Designing a nanobody against a CARD domain-containing protein

The target, a CARD domain-containing protein from Euacanthomorphacea, has this sequence: LSCSPGTLNKHFVDKHRTALIQRVSTVPSLLDELLVRGVIKQEGYNTVMAQATSQAMMRELYKGPLNACGSSGKDIFYEILEELEPFLISDLKKL

The binder, a nanobody numbered sequentially along its chain, starts as: DVQLQASGGGSVQAGGSLRLSCVASQNISSFKHMGWYRQVPGSQRERVALIGSDRTDIAGSVEGRFTISRDNAKNSIYLQMNNLKPEDSAVYYCRAVSSFIYWGQGTQVTVSS

The site is mostly helical. It combines a target stretch containing Arg23, Ser25, Thr26, Pro28 and Ser29 with another in which acidic Glu82, Glu83, Glu85 and Asp91 flank nonpolar Leu84, Pro86 and Phe87. All structures and effects on binding described here are computed, not measured in a laboratory. Each variant is compared with the baseline, the best design up to that point.

The first variant is H33N/I101Q. Binder His33, in CDR1, rests on target Pro86 and Phe87, and Ile101, in CDR3, on target Leu84. Predicted affinity increases greatly, making this the baseline. Asn33 hydrogen-bonds to the target's Leu84 backbone and the Gln101 backbone to its Ser29, while binder residues 57, 97 and 99 gain contacts. The loops may sit better overall, though neither replacement can be credited alone.

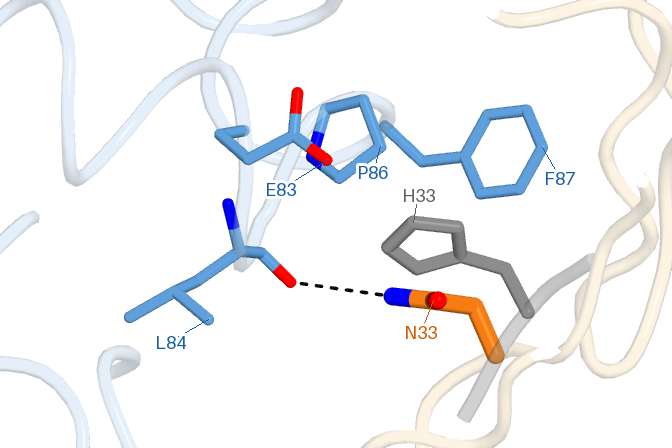
H33N beside target Glu83, Leu84, Pro86 and Phe87, with the old side chain gray, the new one orange and target residues blue. In every panel, a dashed line is a polar contact in that particular model; the text follows the consensus of the predictions, so the two can differ.

R95Y replaces a CDR3 arginine that forms a salt bridge with target Glu83 and hydrogen-bonds to its backbone. The change is predicted to be neutral, and the baseline stands. Tyr95 only grazes target Leu84, and binder Asn33 loses its hydrogen bond, so these polar links appear dispensable here.

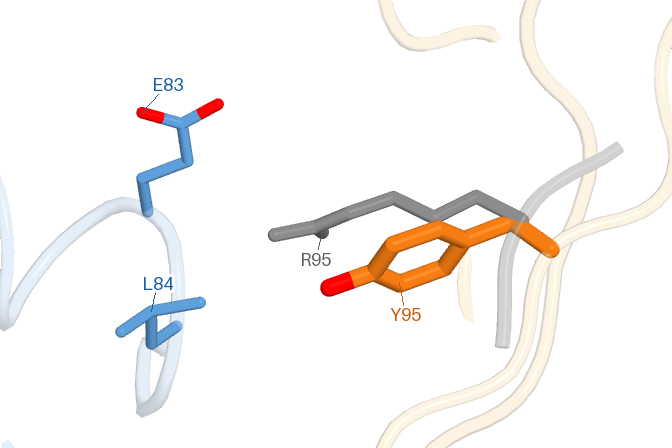
R95Y with target Glu83 and Leu84.

R55H/R95F changes that arginine along with CDR2 Arg55, which lies against target Phe87 and pairs with Asp91. Computed binding goes down sharply, and the model cannot place the binder reliably. Since tyrosine is tolerated at 95, suspicion falls on losing Arg55, or on losing both positive charges at an acidic surface.

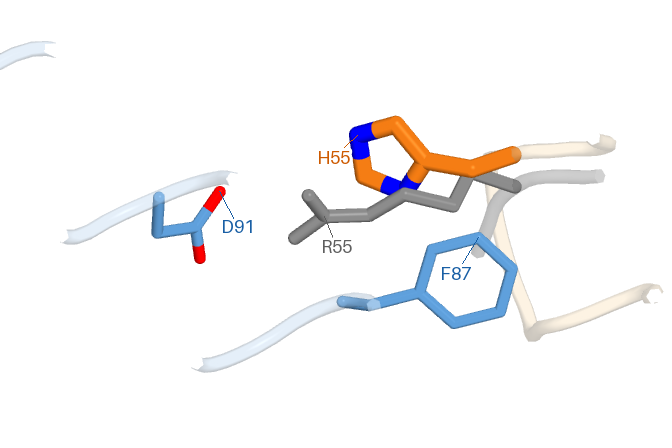
R55H with target Phe87 and Asp91.

In N33T/S99G, the binder gives up Asn33, bonded to the target's Leu84 backbone, and CDR3 Ser99, which contacts target Pro28 and bonds to Ser29 through its backbone. The pair is predicted to be strongly deleterious. Thr33 merely brushes target Phe87, and Gly99 only skims target residues 25 to 29. Threonine may be too short for asparagine's bond, and glycine may loosen the loop.

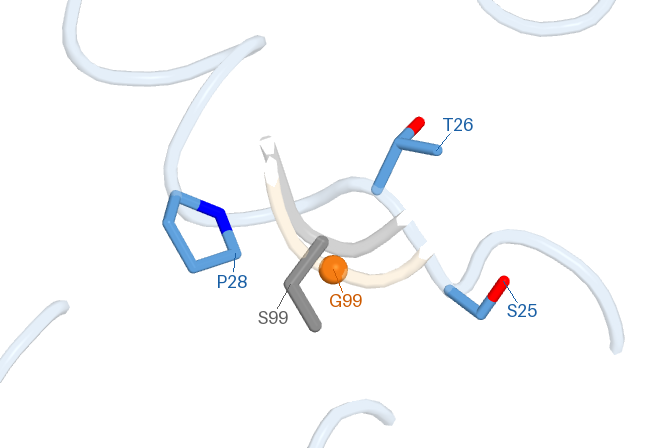
S99G with target Ser25, Thr26 and Pro28.

D57M/S99Q alters the same serine and CDR2 Asp57, which sits on target Phe87. Predicted affinity increases, and both replacements are carried forward. Gln99 preserves the serine's contacts, while Met57 covers target Pro86 as well as Phe87. Methionine plausibly suits this nonpolar patch better than a carboxylate, although its effect is not isolated.

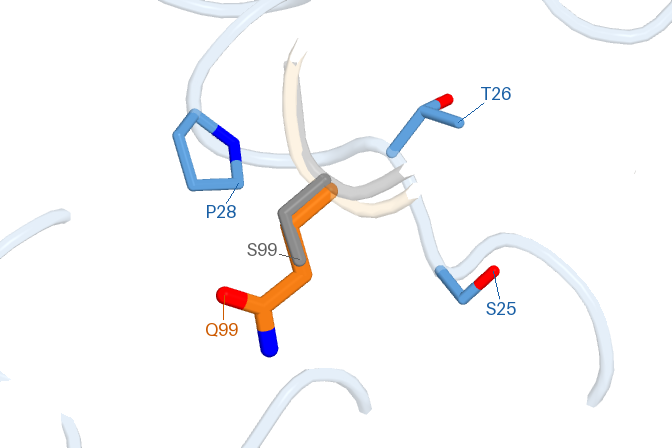
S99Q with target Ser25, Thr26 and Pro28.

V97Y/F100T changes CDR3 Val97, which leans on target Thr26, and Phe100, which leans on target Pro28. Computed binding goes down steeply. Tyr97 hydrogen-bonds to target Thr26 and reaches Leu84, but Thr100 makes only glancing contact with Ser29, and binder Lys32, Asn33 and Tyr37 lose hydrogen bonds. The bulky tyrosine may displace its neighbours, with lost packing at 100 possibly adding to the cost.

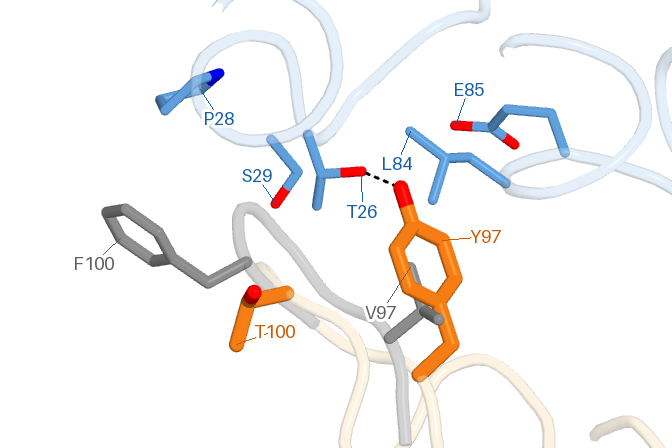
V97Y/F100T with target Thr26, Pro28, Ser29, Leu84 and Glu85.

Next comes L50K/S98P. CDR2 Leu50 covers target Pro86 and Phe87, while CDR3 Ser98 lies just within reach of target Ser25 and Thr26. Predicted affinity decreases greatly, and no dependable binding geometry emerges. Either a charge on the nonpolar patch or a proline constraining the loop could be responsible.

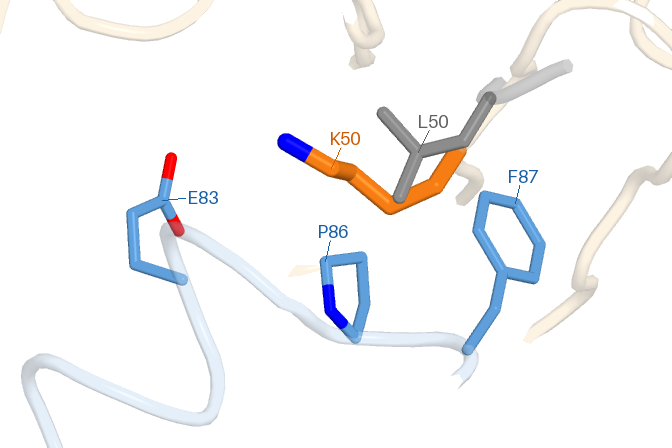
L50K with target Glu83, Pro86 and Phe87.

G52L/R95I replaces CDR2 Gly52, at the edge of target Phe87, and Arg95, the partner of target Glu83. This variant is predicted to be highly deleterious, with its position on the target left uncertain. Leucine may crowd the interface, or isoleucine may fit poorly beside the glutamate; the two cannot be separated.

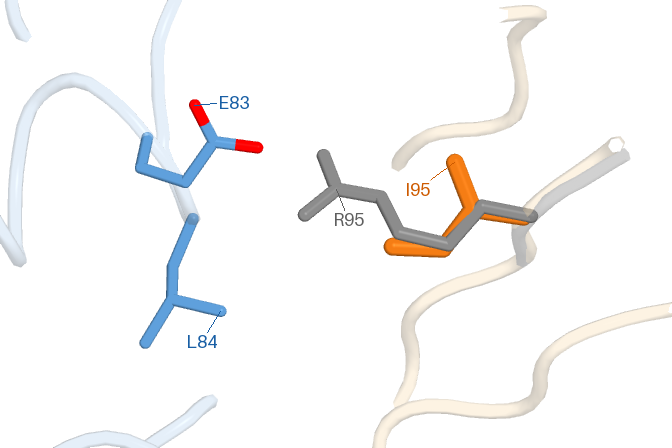
R95I with target Glu83 and Leu84, the variant overlaid on the earlier design's pose.

V97L lengthens the binder side chain resting on target Thr26. Computed binding goes down by a large margin. Leu97 still meets Thr26 and binder Arg47 gains contact with target Pro86, but Asn33 and Gln99 lose hydrogen bonds to the target backbone, and Tyr37 its packing on Glu83. Leucine branches farther from the backbone than valine, a shape that may push the surrounding residues out of register.

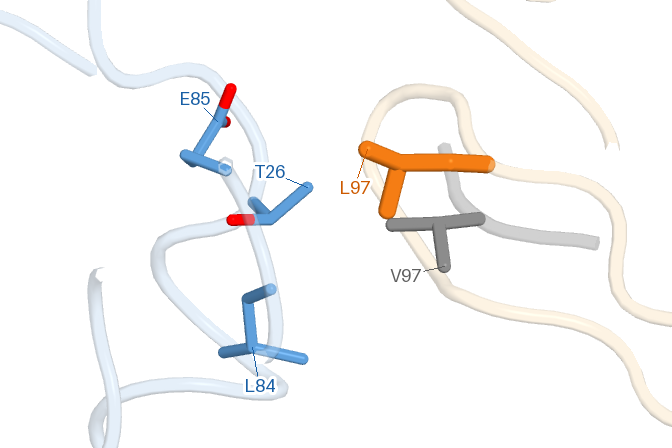
V97L with target Thr26, Leu84 and Glu85.

N33A/R55E changes binder Asn33, which contacts target Leu84 and Phe87, and Arg55, which contacts Phe87 and pairs with Asp91 near the target's Lys94. Predicted affinity decreases markedly. Both new residues still touch Phe87, but Ala33 lacks the hydrogen bond, Glu55 brings negative charge close to Asp91, and CDR3 loses contacts with Thr26, Pro28 and Ser29. Repulsion and the missing bond could both contribute.

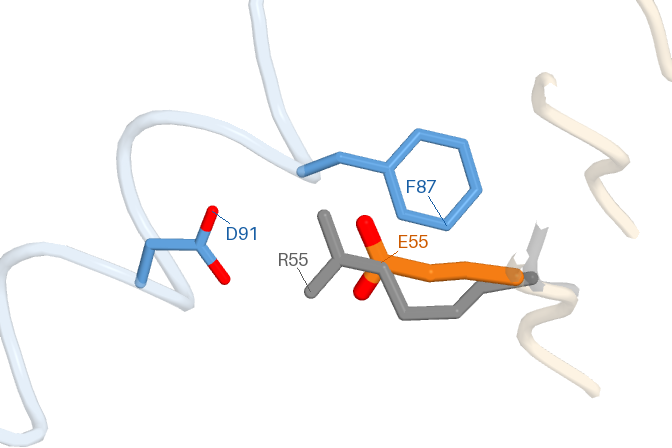
R55E with target Phe87 and Asp91.

S98G removes a binder side chain that scarcely meets target Ser25 and Thr26. The replacement is predicted to be beneficial and joins the baseline. The Gly98 backbone hydrogen-bonds to target Ser29. Binder Lys32, Arg95 and Val97 gain packing on Thr26, Glu83 and Leu84 respectively, although Tyr37 loses its packing on Glu83. Glycine's small size and backbone freedom probably let CDR3 settle closer.

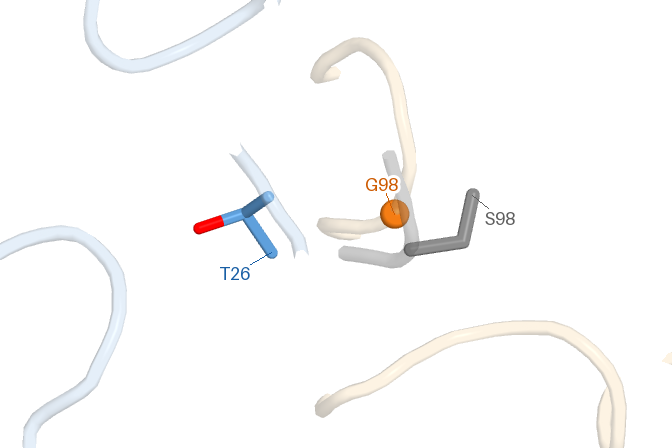
S98G with target Thr26.

G52D/V97I alters binder Gly52, beside target Phe87, and Val97, now against both Thr26 and Leu84. Computed binding holds steady, so neither is kept. Asp52 lies on Phe87, and Ile97 retains valine's partners. Binder Gln101 gains contact with Leu84, but it and Arg95 each lose a hydrogen bond, so gains and losses may cancel.

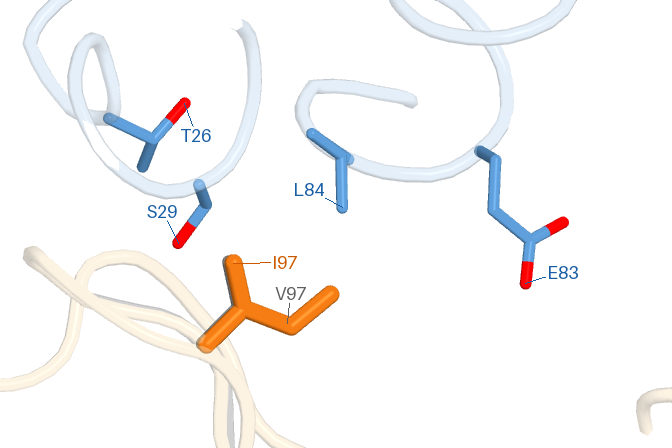
V97I with target Thr26, Ser29, Glu83 and Leu84.

K32N/G52D pairs the same replacement at 52 with one at CDR1 Lys32, which hydrogen-bonds to target Ser25 and the Arg23 backbone, touches Thr26 and forms a salt bridge with Glu85. Predicted affinity is essentially unchanged, and the baseline stays. Asn32 hydrogen-bonds to Ser25 and Glu85 and still touches Thr26, perhaps making up for the salt bridge. Asp52 again meets Phe87 without evident benefit.

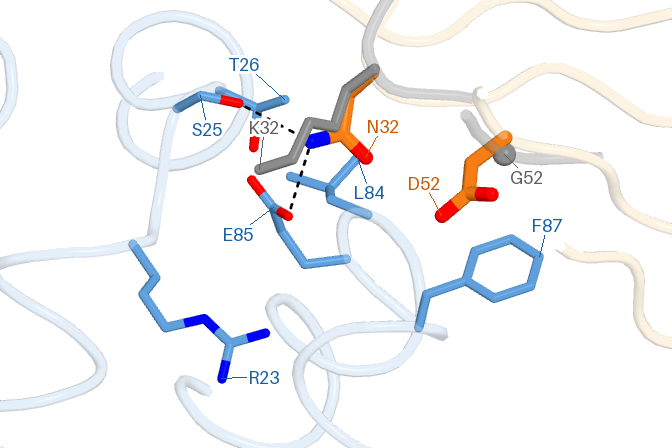
K32N/G52D with target Arg23, Ser25, Thr26, Leu84, Glu85 and Phe87.

T56S/F100Q changes CDR2 Thr56, marginally in contact with target Phe87, and Phe100, which lies on target Pro28 and bonds to Ser29 through its backbone. The variant is predicted to be neutral and is set aside. Ser56 remains peripheral, while Gln100 gives up Pro28 but keeps the backbone bond, suggesting that the aromatic ring is not essential.

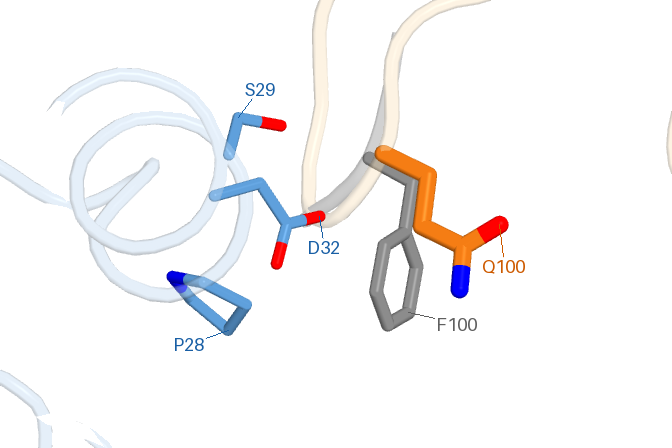
F100Q with target Pro28, Ser29 and Asp32.

K32N alone exchanges the binder lysine that spans target Arg23, Ser25, Thr26 and Glu85. Computed binding stays about level, leaving the baseline in place. Asn32 again bonds to Ser25 and Glu85, so a neutral polar side chain seems able to stand in for the charge.

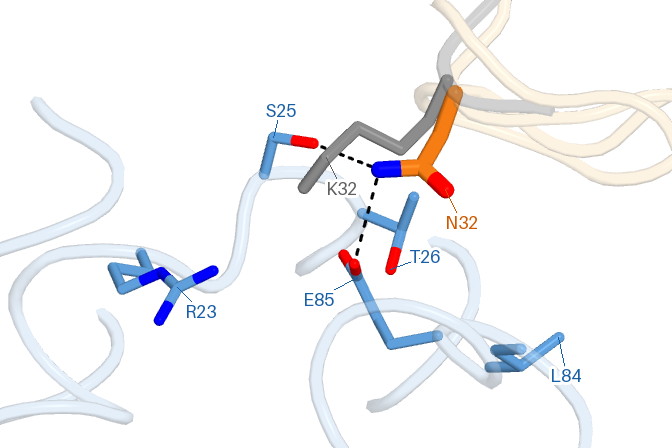
K32N with target Arg23, Ser25, Thr26, Leu84 and Glu85.

V97I alone adds a carbon to the binder valine against target Thr26 and Leu84. It is predicted to be neutral and is not adopted. Ile97 keeps both contacts, though binder Tyr37 and Arg95 lose hydrogen bonds to Glu83. Isoleucine branches next to the backbone as valine does, which may explain why it fares better than leucine, although leucine was tested before Gly98 was introduced.

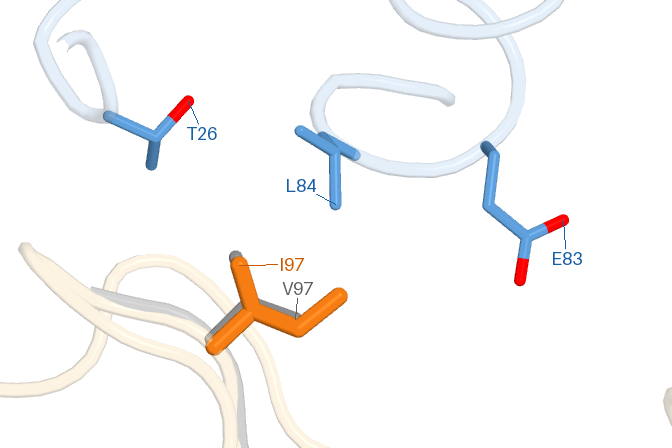
V97I with target Thr26, Glu83 and Leu84.

The best design overall carries H33N/D57M/S98G/S99Q/I101Q. Its predicted affinity is far above that of the start, and its interface is modelled with confidence.

Its sequence is: DVQLQASGGGSVQAGGSLRLSCVASQNISSFKNMGWYRQVPGSQRERVALIGSDRTMIAGSVEGRFTISRDNAKNSIYLQMNNLKPEDSAVYYCRAVGQFQYWGQGTQVTVSS

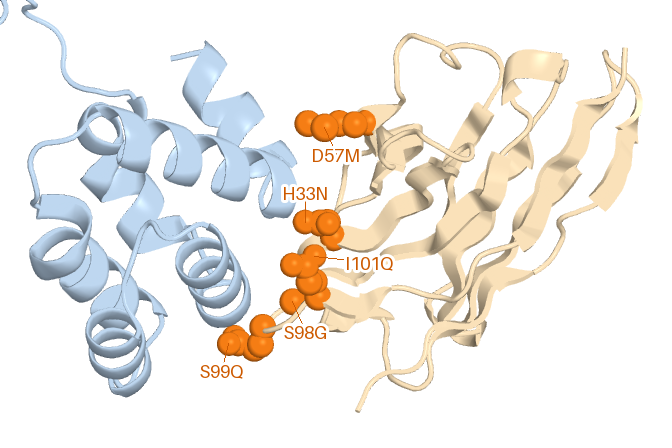
The final complex, with the target pale blue, the binder pale orange and side chains that differ from the start as orange spheres.

For this target, the predictions favor nonpolar cover over Pro86 and Phe87, supplied by binder Leu50 and Met57, with Asn33 alongside to bond to the target's Leu84 backbone. They also favor a CDR3 whose backbone, from 98 to 101, hydrogen-bonds to target Ser29. Glycine at binder position 98 is the only predicted gain shown in isolation. Gln99 and Gln101 arrive in paired replacements and, in the final model, also bond to the target's Ser25 backbone and Glu33 respectively. Binder position 97 is best served by valine or isoleucine against target Thr26 and Leu84.

The target's acidic residues meet complementary binder groups: Lys32 at Glu85, framework Arg47 at Glu82 and Glu83, Tyr37 and Arg95 at Glu83, and Arg55 at Asp91. Not every charge is needed, since asparagine at 32 and tyrosine at 95 are each tolerated, but every variant lacking Arg55 is predicted to bind much more weakly.

The clearest replacement to avoid is leucine at binder position 97. With less certainty, because each comes paired with another change, the predictions also disfavor threonine or alanine at 33, lysine at 50, leucine at 52, histidine or glutamate at 55, phenylalanine or isoleucine at 95, tyrosine at 97, proline at 98, glycine at 99 and threonine at 100.